Client: A tyrosine on one of the target's loops meets the third helix of my 94-residue minibinder. The target is a PID domain-containing protein from Strongyloidea, possibly just one domain of it.

Target sequence: MDFTFSTCYLGDTKVRFFERFDSHNNVTHESYRSNEENVVDQIENAQIDGILPVEANELQKVNVRVSKHGVWISRNVDSTTVDRIPLVNIVFSLAYDDGFNKYNVAMVVKARQYEPEYKCHVFQCNSLREADEFLRKIDHLFDSVVDTIERREAEECEWVDV

Starting binder: SREEIVREIRKVLRKIAKILKKYNKYLAYNAAMALEMLKESMKTGDFGEVIEILEFFAKETKEAAKQHPPSPDIEELEELTDELEELTEELRRQ

The predicted pose of the binder on its target:
Amino acid sequence: MDFTFSTCYLGDTKVRFFERFDSHNNVTHESYRSNEENVVDQIENAQIDGILPVEANELQKVNVRVSKHGVWISRNVDSTTVDRIPLVNIVFSLAYDDGFNKYNVAMVVKARQYEPEYKCHVFQCNSLREADEFLRKIDHLFDSVVDTIERREAEECEWVDV
Amino acid sequence: SREEIVREIRKVLRKIAKILKKYNKYLAYNAAMALEMLKESMKTGDFGEVIEILEFFAKETKEAAKQHPPSPDIEELEELTDELEELTEELRRQ
């Protein structure tokens, strides 16, 4: 089932993901950071560096369509495609409070299909409820697809094994 | 044979996906999608893309496993992922 959100799109930025401890260091304070904390820190650094805005403007309003075919981002004003993200490329997502009464959704995706290079798309929602609903719909979609495929595999396994 | 290798890969992927549902839903989805791509590759005879996907999936899954403390699930995930890499290399040779 397709699901559409109206939200704002701050853009994307390169992020490091699946990062390990430095091979020369013992466990550091960074070793206790969650993936959520590491992603948010990188987004905030990109905002400090001027790579991403802190606040969306009217031209950054987007419609986000979520379906089994992926996440499709289009501009609200003229429906032009900003990006299309296959579900298989999504490796992590979270919602967070930016500390200024804005609620962002970060979605970490593979930047290149066969390399450990990642980028993060950042959406800015009007409320925590909207951000959580966005994530919940994506999570439900992943669960639905996985459950369907597992059911098919169990049926085929029974035929093959007999 | 290619069919036997694919069957073994599918068995391993199902086990990996079951574990990943508890730890990383996005990677569980990737494992499930690899199962679907293997079915399509069996129909078309073209395994180039799915082999690349399996190789990268194994690398990502190993990295994800390192982000968790040792446990029976994580140890099994690592073993299954090593097996997946071996089977994927065998598939490439077919």
């Amino acid at each position: 089932m397709d699901f559409t959100f109206s939200t704002c799109y701050l853009g994307d930025t390169k992020v490091r993901f699946f990062e390990r401890f430095d091979s020369h260091n013992n466990v550091t304070h960074e070793s206790y950071r969650s993936n959520e904390e590491n992603v948010v820190d990188q987004i905030e650094n990109a905002q400090i560096d001027g790579i991403l805005p802190v606040e969306a403007n009217e031209l950054q309003k987007v419609n986000v369509r979520v379906s089994k075919h992926g996440v499709w981002i289009s501009r609200n004003v003229d429906s032009t495609t900003v990006d299309r993200i296959p579900l298989v490329n999504i490796v992590f997502s979270l919602a967070y409070d930016d500390g200024f009464n804005k609620y962002n959704v970060a979605m970490v995706v593979k930047a290149r299909q066969y390399e450990p290079e990642y980028k993060c798309h950042v959406f800015q929602c009007n409320s925590l409820r909207e951000a959580d609903e966005f994530l919940r719909k994506i999570d439900h979609l992943f669960d639905s697809v996985v459950d369907t495929i597992e059911r098919r595999e169990a049926e085929e396994c029974e035929w093959v094994d007999v | 044979s290619r069919e036997e290798i694919v069957r073994e890969i599918r068995k391993v992927l199902r086990k990996i996906a079951k574990i990943l549902k508890k730890y990383n839903k996005y990677l569980a989805y990737n494992a499930a999608m690899a199962l679907e791509m293997l079915k399509e590759s069996m129909k078309t005879g073209d395994f180039g893309e799915v082999i690349e996907i399996l190789e990268f999936f194994a690398k990502e899954t190993k990295e994800a496993a390192k982000q968790h403390p040792p446990s029976p699930d994580i140890e099994e995930l690592e073993e299954l992922t090593d097996e997946l890499e071996e089977l994927t290399e065998e598939l490439r040779r077919q």

Consultant: That is the target's Tyr114. Elsewhere, the binder's first two helices face an acidic target helix and adjoining hydrophobic residues. All the structures and binding effects here are computational predictions, not measurements.

Client: Alanine in place of the binder's Glu63: good idea or bad idea for binding?

Consultant: Good idea; predicted affinity rises sharply. Either side chain at this third-helix position touches the target's Phe18, so shedding bulk and charge beside that ring may let the binder settle better. Binder Leu27 now reaches Phe18 too, while binder Asn24 and Tyr26 gain hydrogen bonds to the target's Val91 backbone and Asp139, respectively. This becomes the running best.

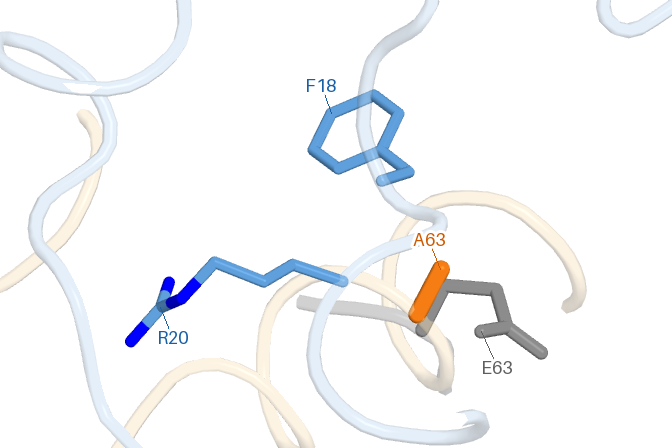
Alanine (orange) in place of Glu63 (gray), with target Phe18 and Arg20 in blue. Only one of the repeated predictions is pictured each time, with dashes for its possible hydrogen bonds; the discussion ignores those that don't recur across predictions.

Client: Would isoleucine in place of Ala63 make the binder better?

Consultant: Probably not; the prediction looks worse. Isoleucine still touches target Phe18, but those new hydrogen bonds disappear, as does one from binder Asn30 to target Lys110. The position seems to suit a small residue, and alanine stays.

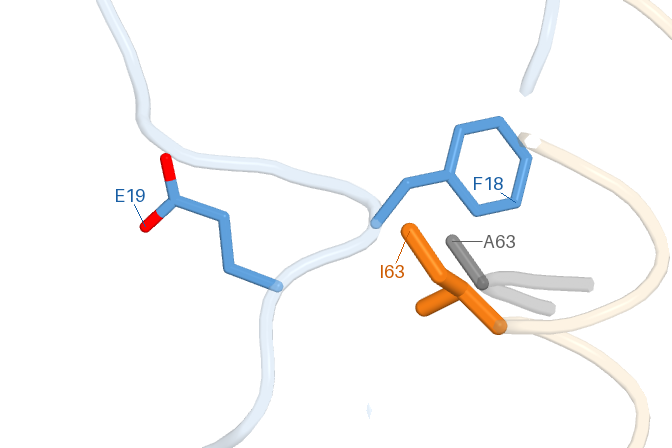
Isoleucine in place of Ala63, with target Phe18 and Glu19.

Client: Tyrosine in place of Phe56, with methionine in place of Ile74, would impair recognition of the target. True?

Consultant: True, recognition is predicted to suffer. In the third helix, Phe56 lies against target Lys110, Tyr114, Glu115 and Pro116, whereas tyrosine keeps only Tyr114. Methionine gives the fourth helix a new contact with target Phe21. The lost packing may outweigh that gain, though the mutations' effects can't be separated.

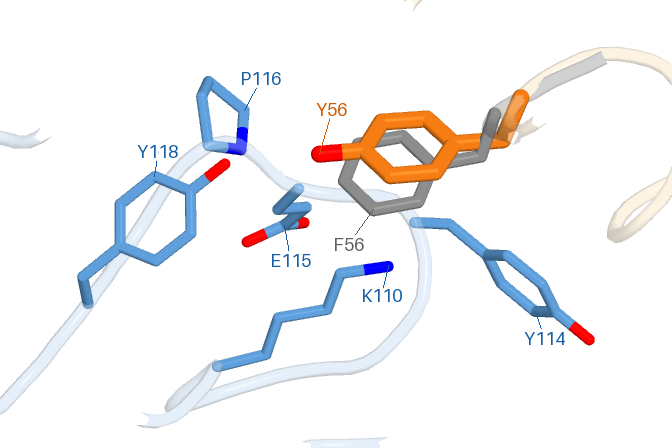
Tyrosine in place of Phe56, with target Lys110, Tyr114, Glu115, Pro116 and Tyr118.

Client: Is the variant with aspartate in place of Glu60 predicted to bind more strongly?

Consultant: No, it is expected to bind far more weakly. Aspartate preserves this third-helix position's links to the target: the Phe18 contact, Lys110 salt bridge and Tyr118 hydrogen bond. It even adds a bridge to target Arg20. Binder Asn30 loses its bond to Lys110, perhaps because the shorter acid forces an adjustment, but the contacts hardly explain so large a drop.

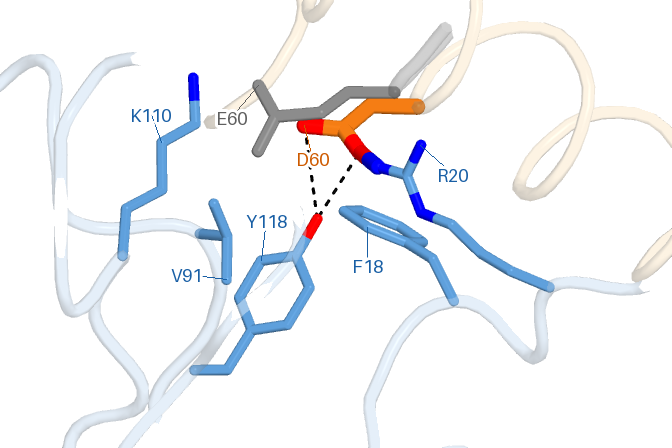
Aspartate in place of Glu60, with target Phe18, Arg20, Lys110 and Tyr118.

Client: Tryptophan in place of Glu52: good idea or bad?

Consultant: Bad idea; modelled binding drops steeply. The glutamate rests against target Tyr114 from the third helix, while tryptophan finds no lasting contact, and binder Asn30 again lets go of target Lys110. The bulky ring may simply not fit beside the tyrosine.

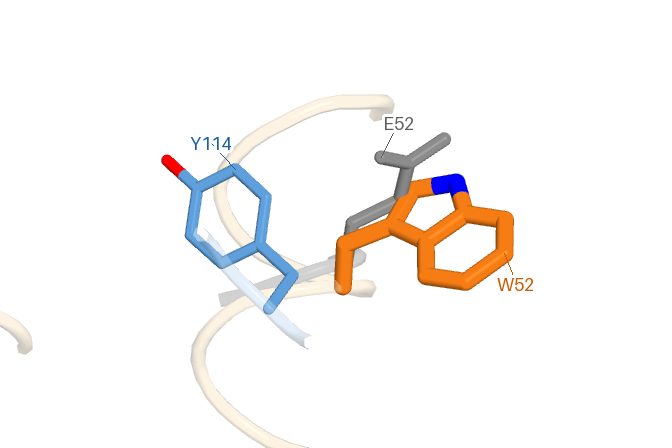
Tryptophan in place of Glu52, with target Tyr114.

Client: Would arginine in place of Glu52, plus lysine in place of Glu90, improve the binder?

Consultant: Probably, yes; predicted binding improves. Arginine keeps the contact with target Tyr114, and position 90, in the fourth helix, has no stable target contact either way. Binder Tyr26 loses its bond to target Asp139. Arginine may suit the aromatic ring, or added positive charge may suit this acidic target. Neither mutation earns sole credit, and both enter the running best.

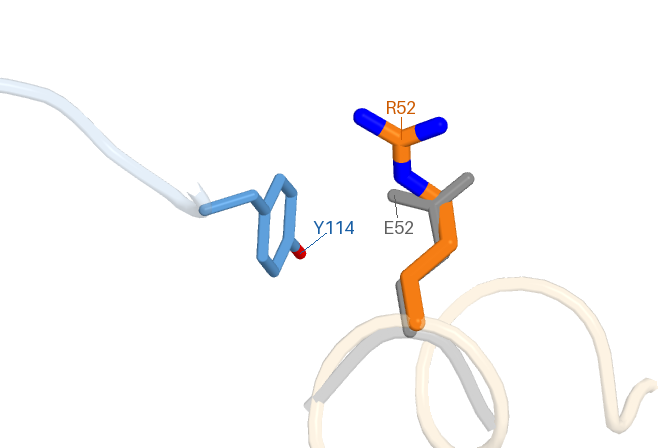
Arginine in place of Glu52, with target Tyr114.

Client: Proline in place of Arg52, with isoleucine in place of Phe56, would impair recognition. True?

Consultant: True, and severely, according to the prediction. Proline still touches target Tyr114 but tends to disrupt helices. Isoleucine retains only target Pro116 from the broad patch that phenylalanine covers. Either could be responsible.

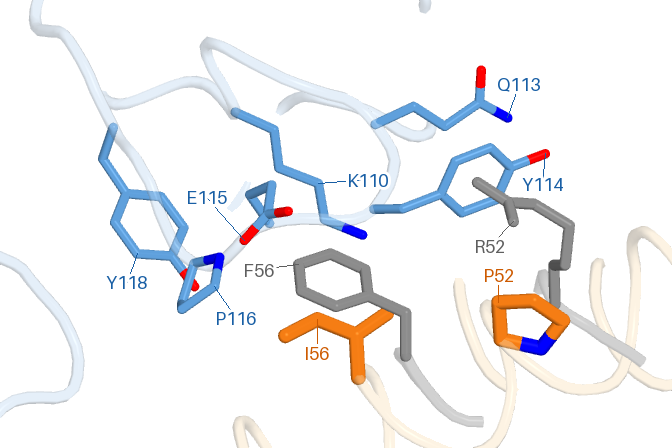
Isoleucine in place of Phe56 and proline in place of Arg52, with target Lys110, Tyr114, Glu115 and Pro116.

Client: Is binding predicted to strengthen with asparagine in place of Lys25 and tyrosine in place of Leu35?

Consultant: No, computed binding is much weaker. Both sit in the second helix. Lys25 forms salt bridges with target Asp139 and Asp143, whereas asparagine only hydrogen-bonds to Asp143. Tyrosine trades leucine's contact with target Glu153 for one with Ile149 and a hydrogen bond to Glu156. Lost charge pairing is a plausible cause, though tyrosine may contribute.

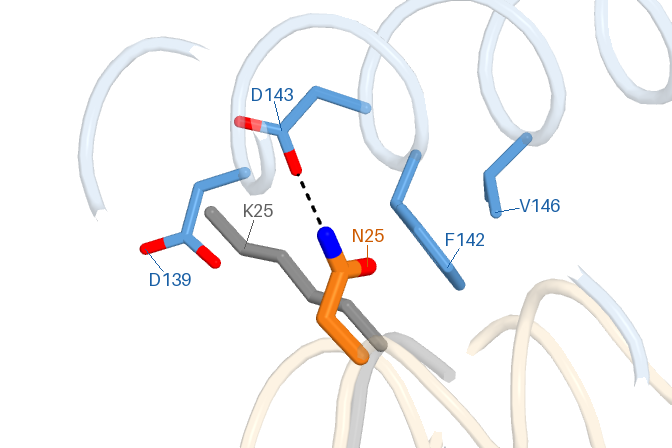
Asparagine in place of Lys25, with target Asp139, Phe142, Asp143 and Val146.

Client: Lysine in place of Arg52, and tyrosine in place of Phe56: good idea or bad?

Consultant: Bad idea; predicted binding drops. Lysine still meets target Tyr114. The new tyrosine hydrogen-bonds to the target's Tyr118 and Glu115 backbone but loses Pro116. Both variants carrying Tyr56 fare worse, suggesting that its hydroxyl is unwelcome, although neither isolates it.

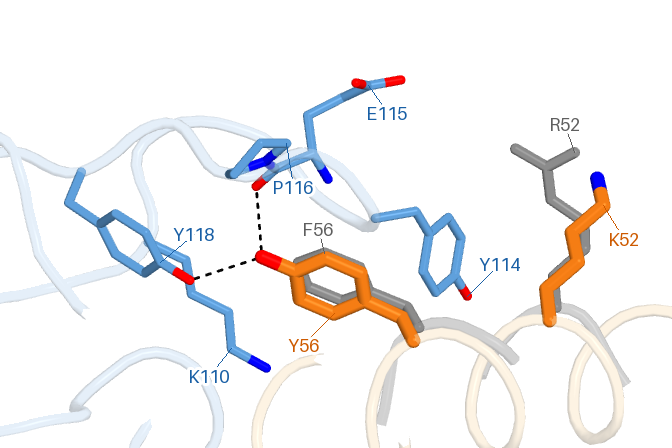
Tyrosine in place of Phe56 and lysine in place of Arg52, with target Lys110, Tyr114, Glu115, Pro116 and Tyr118.

Client: Would isoleucine in place of Asn24, with asparagine in place of Tyr26, make a better binder?

Consultant: Probably not; it looks far worse in the prediction. At loop position 24, isoleucine's side chain cannot hydrogen-bond to the target's Val91 backbone. In the second helix, Tyr26 nestles among target Ile90, Val91, Phe92 and Phe142 and bonds to Ser93. The smaller asparagine gains a bond to Ile90's backbone but gives up Phe92 and Ser93. Binder Asn30 and Met33 also lose target Val88, so the whole patch seems to loosen.

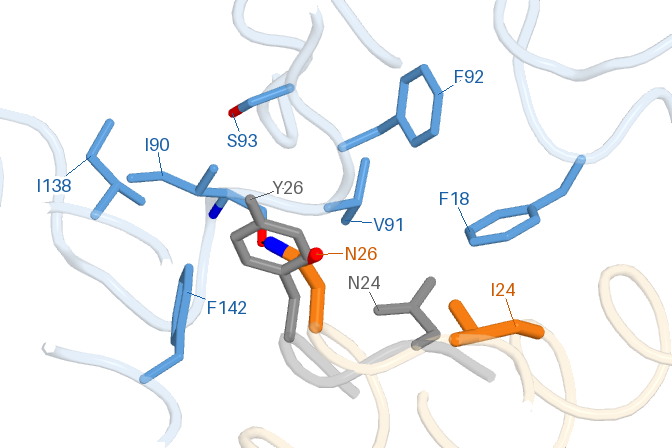
Asparagine in place of Tyr26 and isoleucine in place of Asn24, with target Ile90, Val91, Phe92, Ser93 and Phe142.

Client: Serine in place of Leu27, with glycine in place of Glu36, would impair recognition. True?

Consultant: True, a large loss is predicted. Serine gives up leucine's contact with target Phe18 and only grazes Glu19 and Phe21. Glycine loses glutamate's contact with target Ile149 and salt bridge to Arg152, and may destabilize the second helix, where both mutations lie. The binder also shifts position, separating its Lys25 from target Asp143.

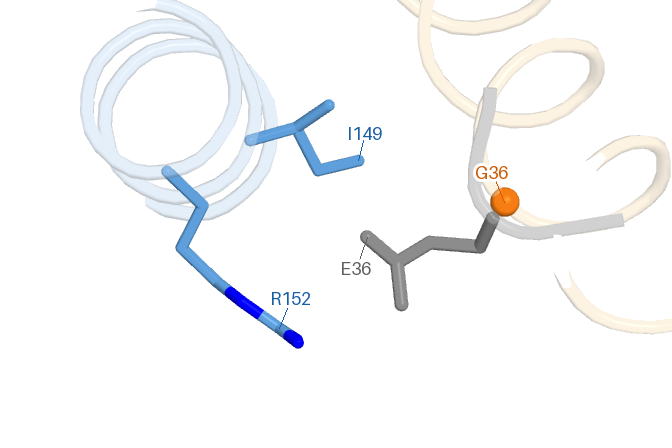
Glycine in place of Glu36, with target Ile149 and Arg152.

Client: Is the variant with phenylalanine in place of Tyr29 and histidine in place of Ile53 predicted to bind more strongly?

Consultant: No, its predicted binding is weaker. From the second helix, either ring at position 29 contacts target Leu87, Val88, Phe142, Val145 and Val146. In the third, histidine touches target Tyr114 as isoleucine does. The bond from binder Asn30 to target Lys110 goes, but other contacts form, leaving no clear explanation.

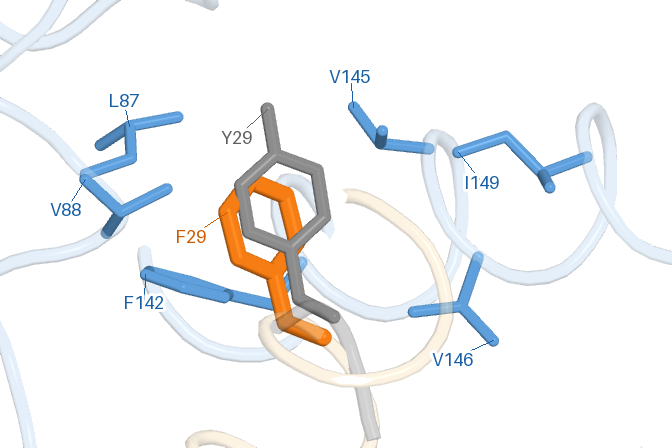
Phenylalanine in place of Tyr29, with target Leu87, Val88, Phe142, Val145 and Val146.

Client: Isoleucine in place of Ala17, and phenylalanine in place of Ile53: good idea or bad?

Consultant: Good idea; expected affinity rises. In the first helix, alanine only brushes target Glu150, while isoleucine rests against it. Phenylalanine keeps target Tyr114 and also reaches Val88, and binder Glu49 gains contact with Tyr114. Both larger side chains plausibly fill spare room, though their shares are unknown. The pair joins the running best.

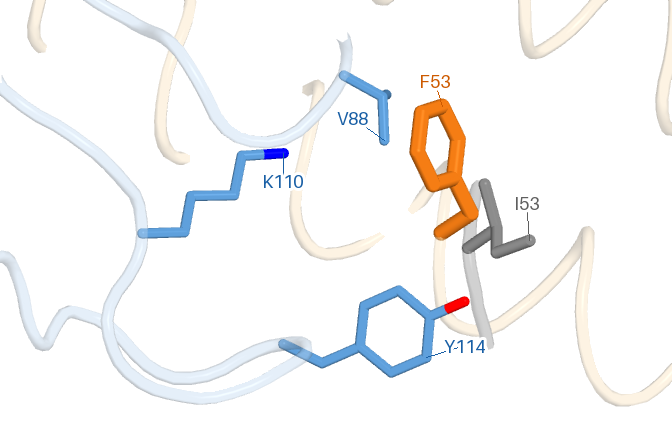
Phenylalanine in place of Ile53, with target Val88, Lys110 and Tyr114.

Client: Would leucine in place of Ala28 make the binder better?

Consultant: Probably not; modelled binding is far worse. From the second helix, leucine presses against target Val146, which alanine scarcely reaches. But binder Lys21 loses its contacts with target Val146 and Glu150 and its salt bridge to Asp147. The added bulk seems to crowd out a useful neighbor.

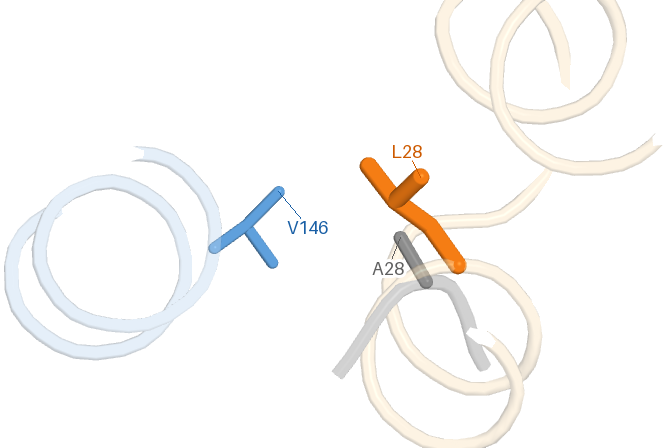
Leucine in place of Ala28, with target Val146.

Client: Phenylalanine in place of Tyr29, with arginine in place of Glu60, would impair recognition. True?

Consultant: Not true; predicted recognition stays about level. Phenylalanine keeps tyrosine's hydrophobic contacts. Arginine forfeits glutamate's links to target Phe18 and Tyr118 and puts a like charge beside Lys110, but forms a salt bridge with target Glu19. Binder Leu20 and Tyr23 pick up target Phe21, while binder Asn24 and Lys25 lose contacts. Gains may offset losses, and the running best is unchanged.

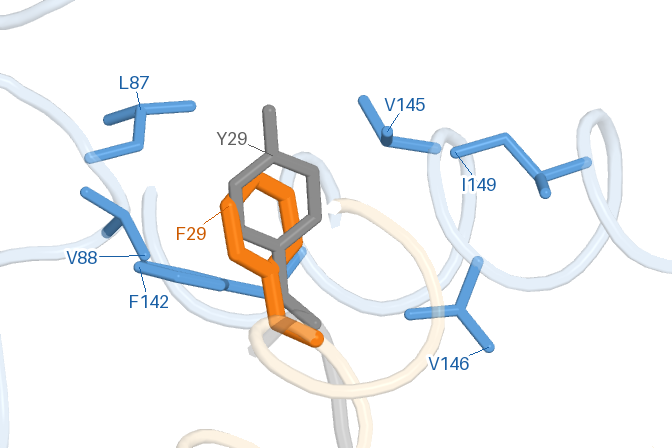
Phenylalanine in place of Tyr29, with target Leu87, Val88, Phe142, Val145, Val146 and Ile149.

Client: Which variant ranks highest overall?

Consultant: The one carrying Ile17, Arg52, Phe53, Ala63 and Lys90. It is predicted to bind far better than the start, and its interface is modelled with confidence.

Its sequence: SREEIVREIRKVLRKIIKILKKYNKYLAYNAAMALEMLKESMKTGDFGEVIRFLEFFAKETKAAAKQHPPSPDIEELEELTDELEELTEKLRRQ

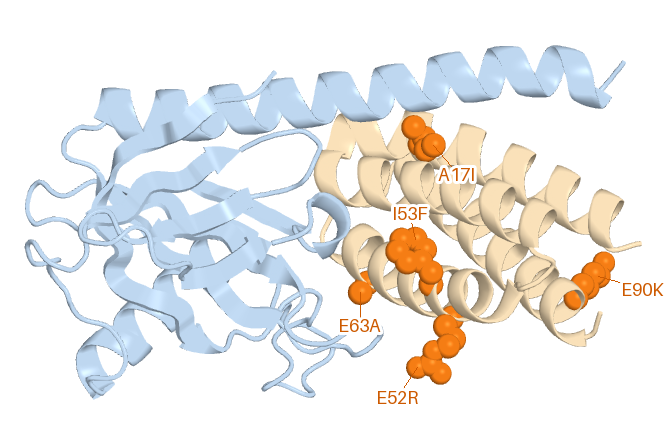
The whole final complex, with the target pale blue, the binder pale orange and side chains that differ from the start as orange spheres.

Client: So what does this target want from a binder?

Consultant: The predictions favor aromatic packing flanked by complementary charges. Binder Tyr26 and Tyr29 cover the hydrophobic patch around target Phe142, while binder Phe53 and Phe56, with Arg52 alongside, meet target Tyr114. Basic side chains at binder positions 10, 14, 21, 25 and 39 pair with the acidic target helix, and binder Glu36 and Glu60 answer target Arg152 and Lys110. The binder's Asn24 and Asn30 hydrogen-bond to the target's backbone, and its Ile17 and Leu27 add nonpolar packing.

They also favor keeping binder positions 28 and 63 small, and avoiding tryptophan at 52 or aspartate at 60. Less directly, paired mutations argue against replacing Phe56, removing Lys25's charge, shrinking Tyr26 or Leu27, and putting proline or glycine into the contacting helices. Extra bulk looks useful only where it reaches the target without displacing a neighbor.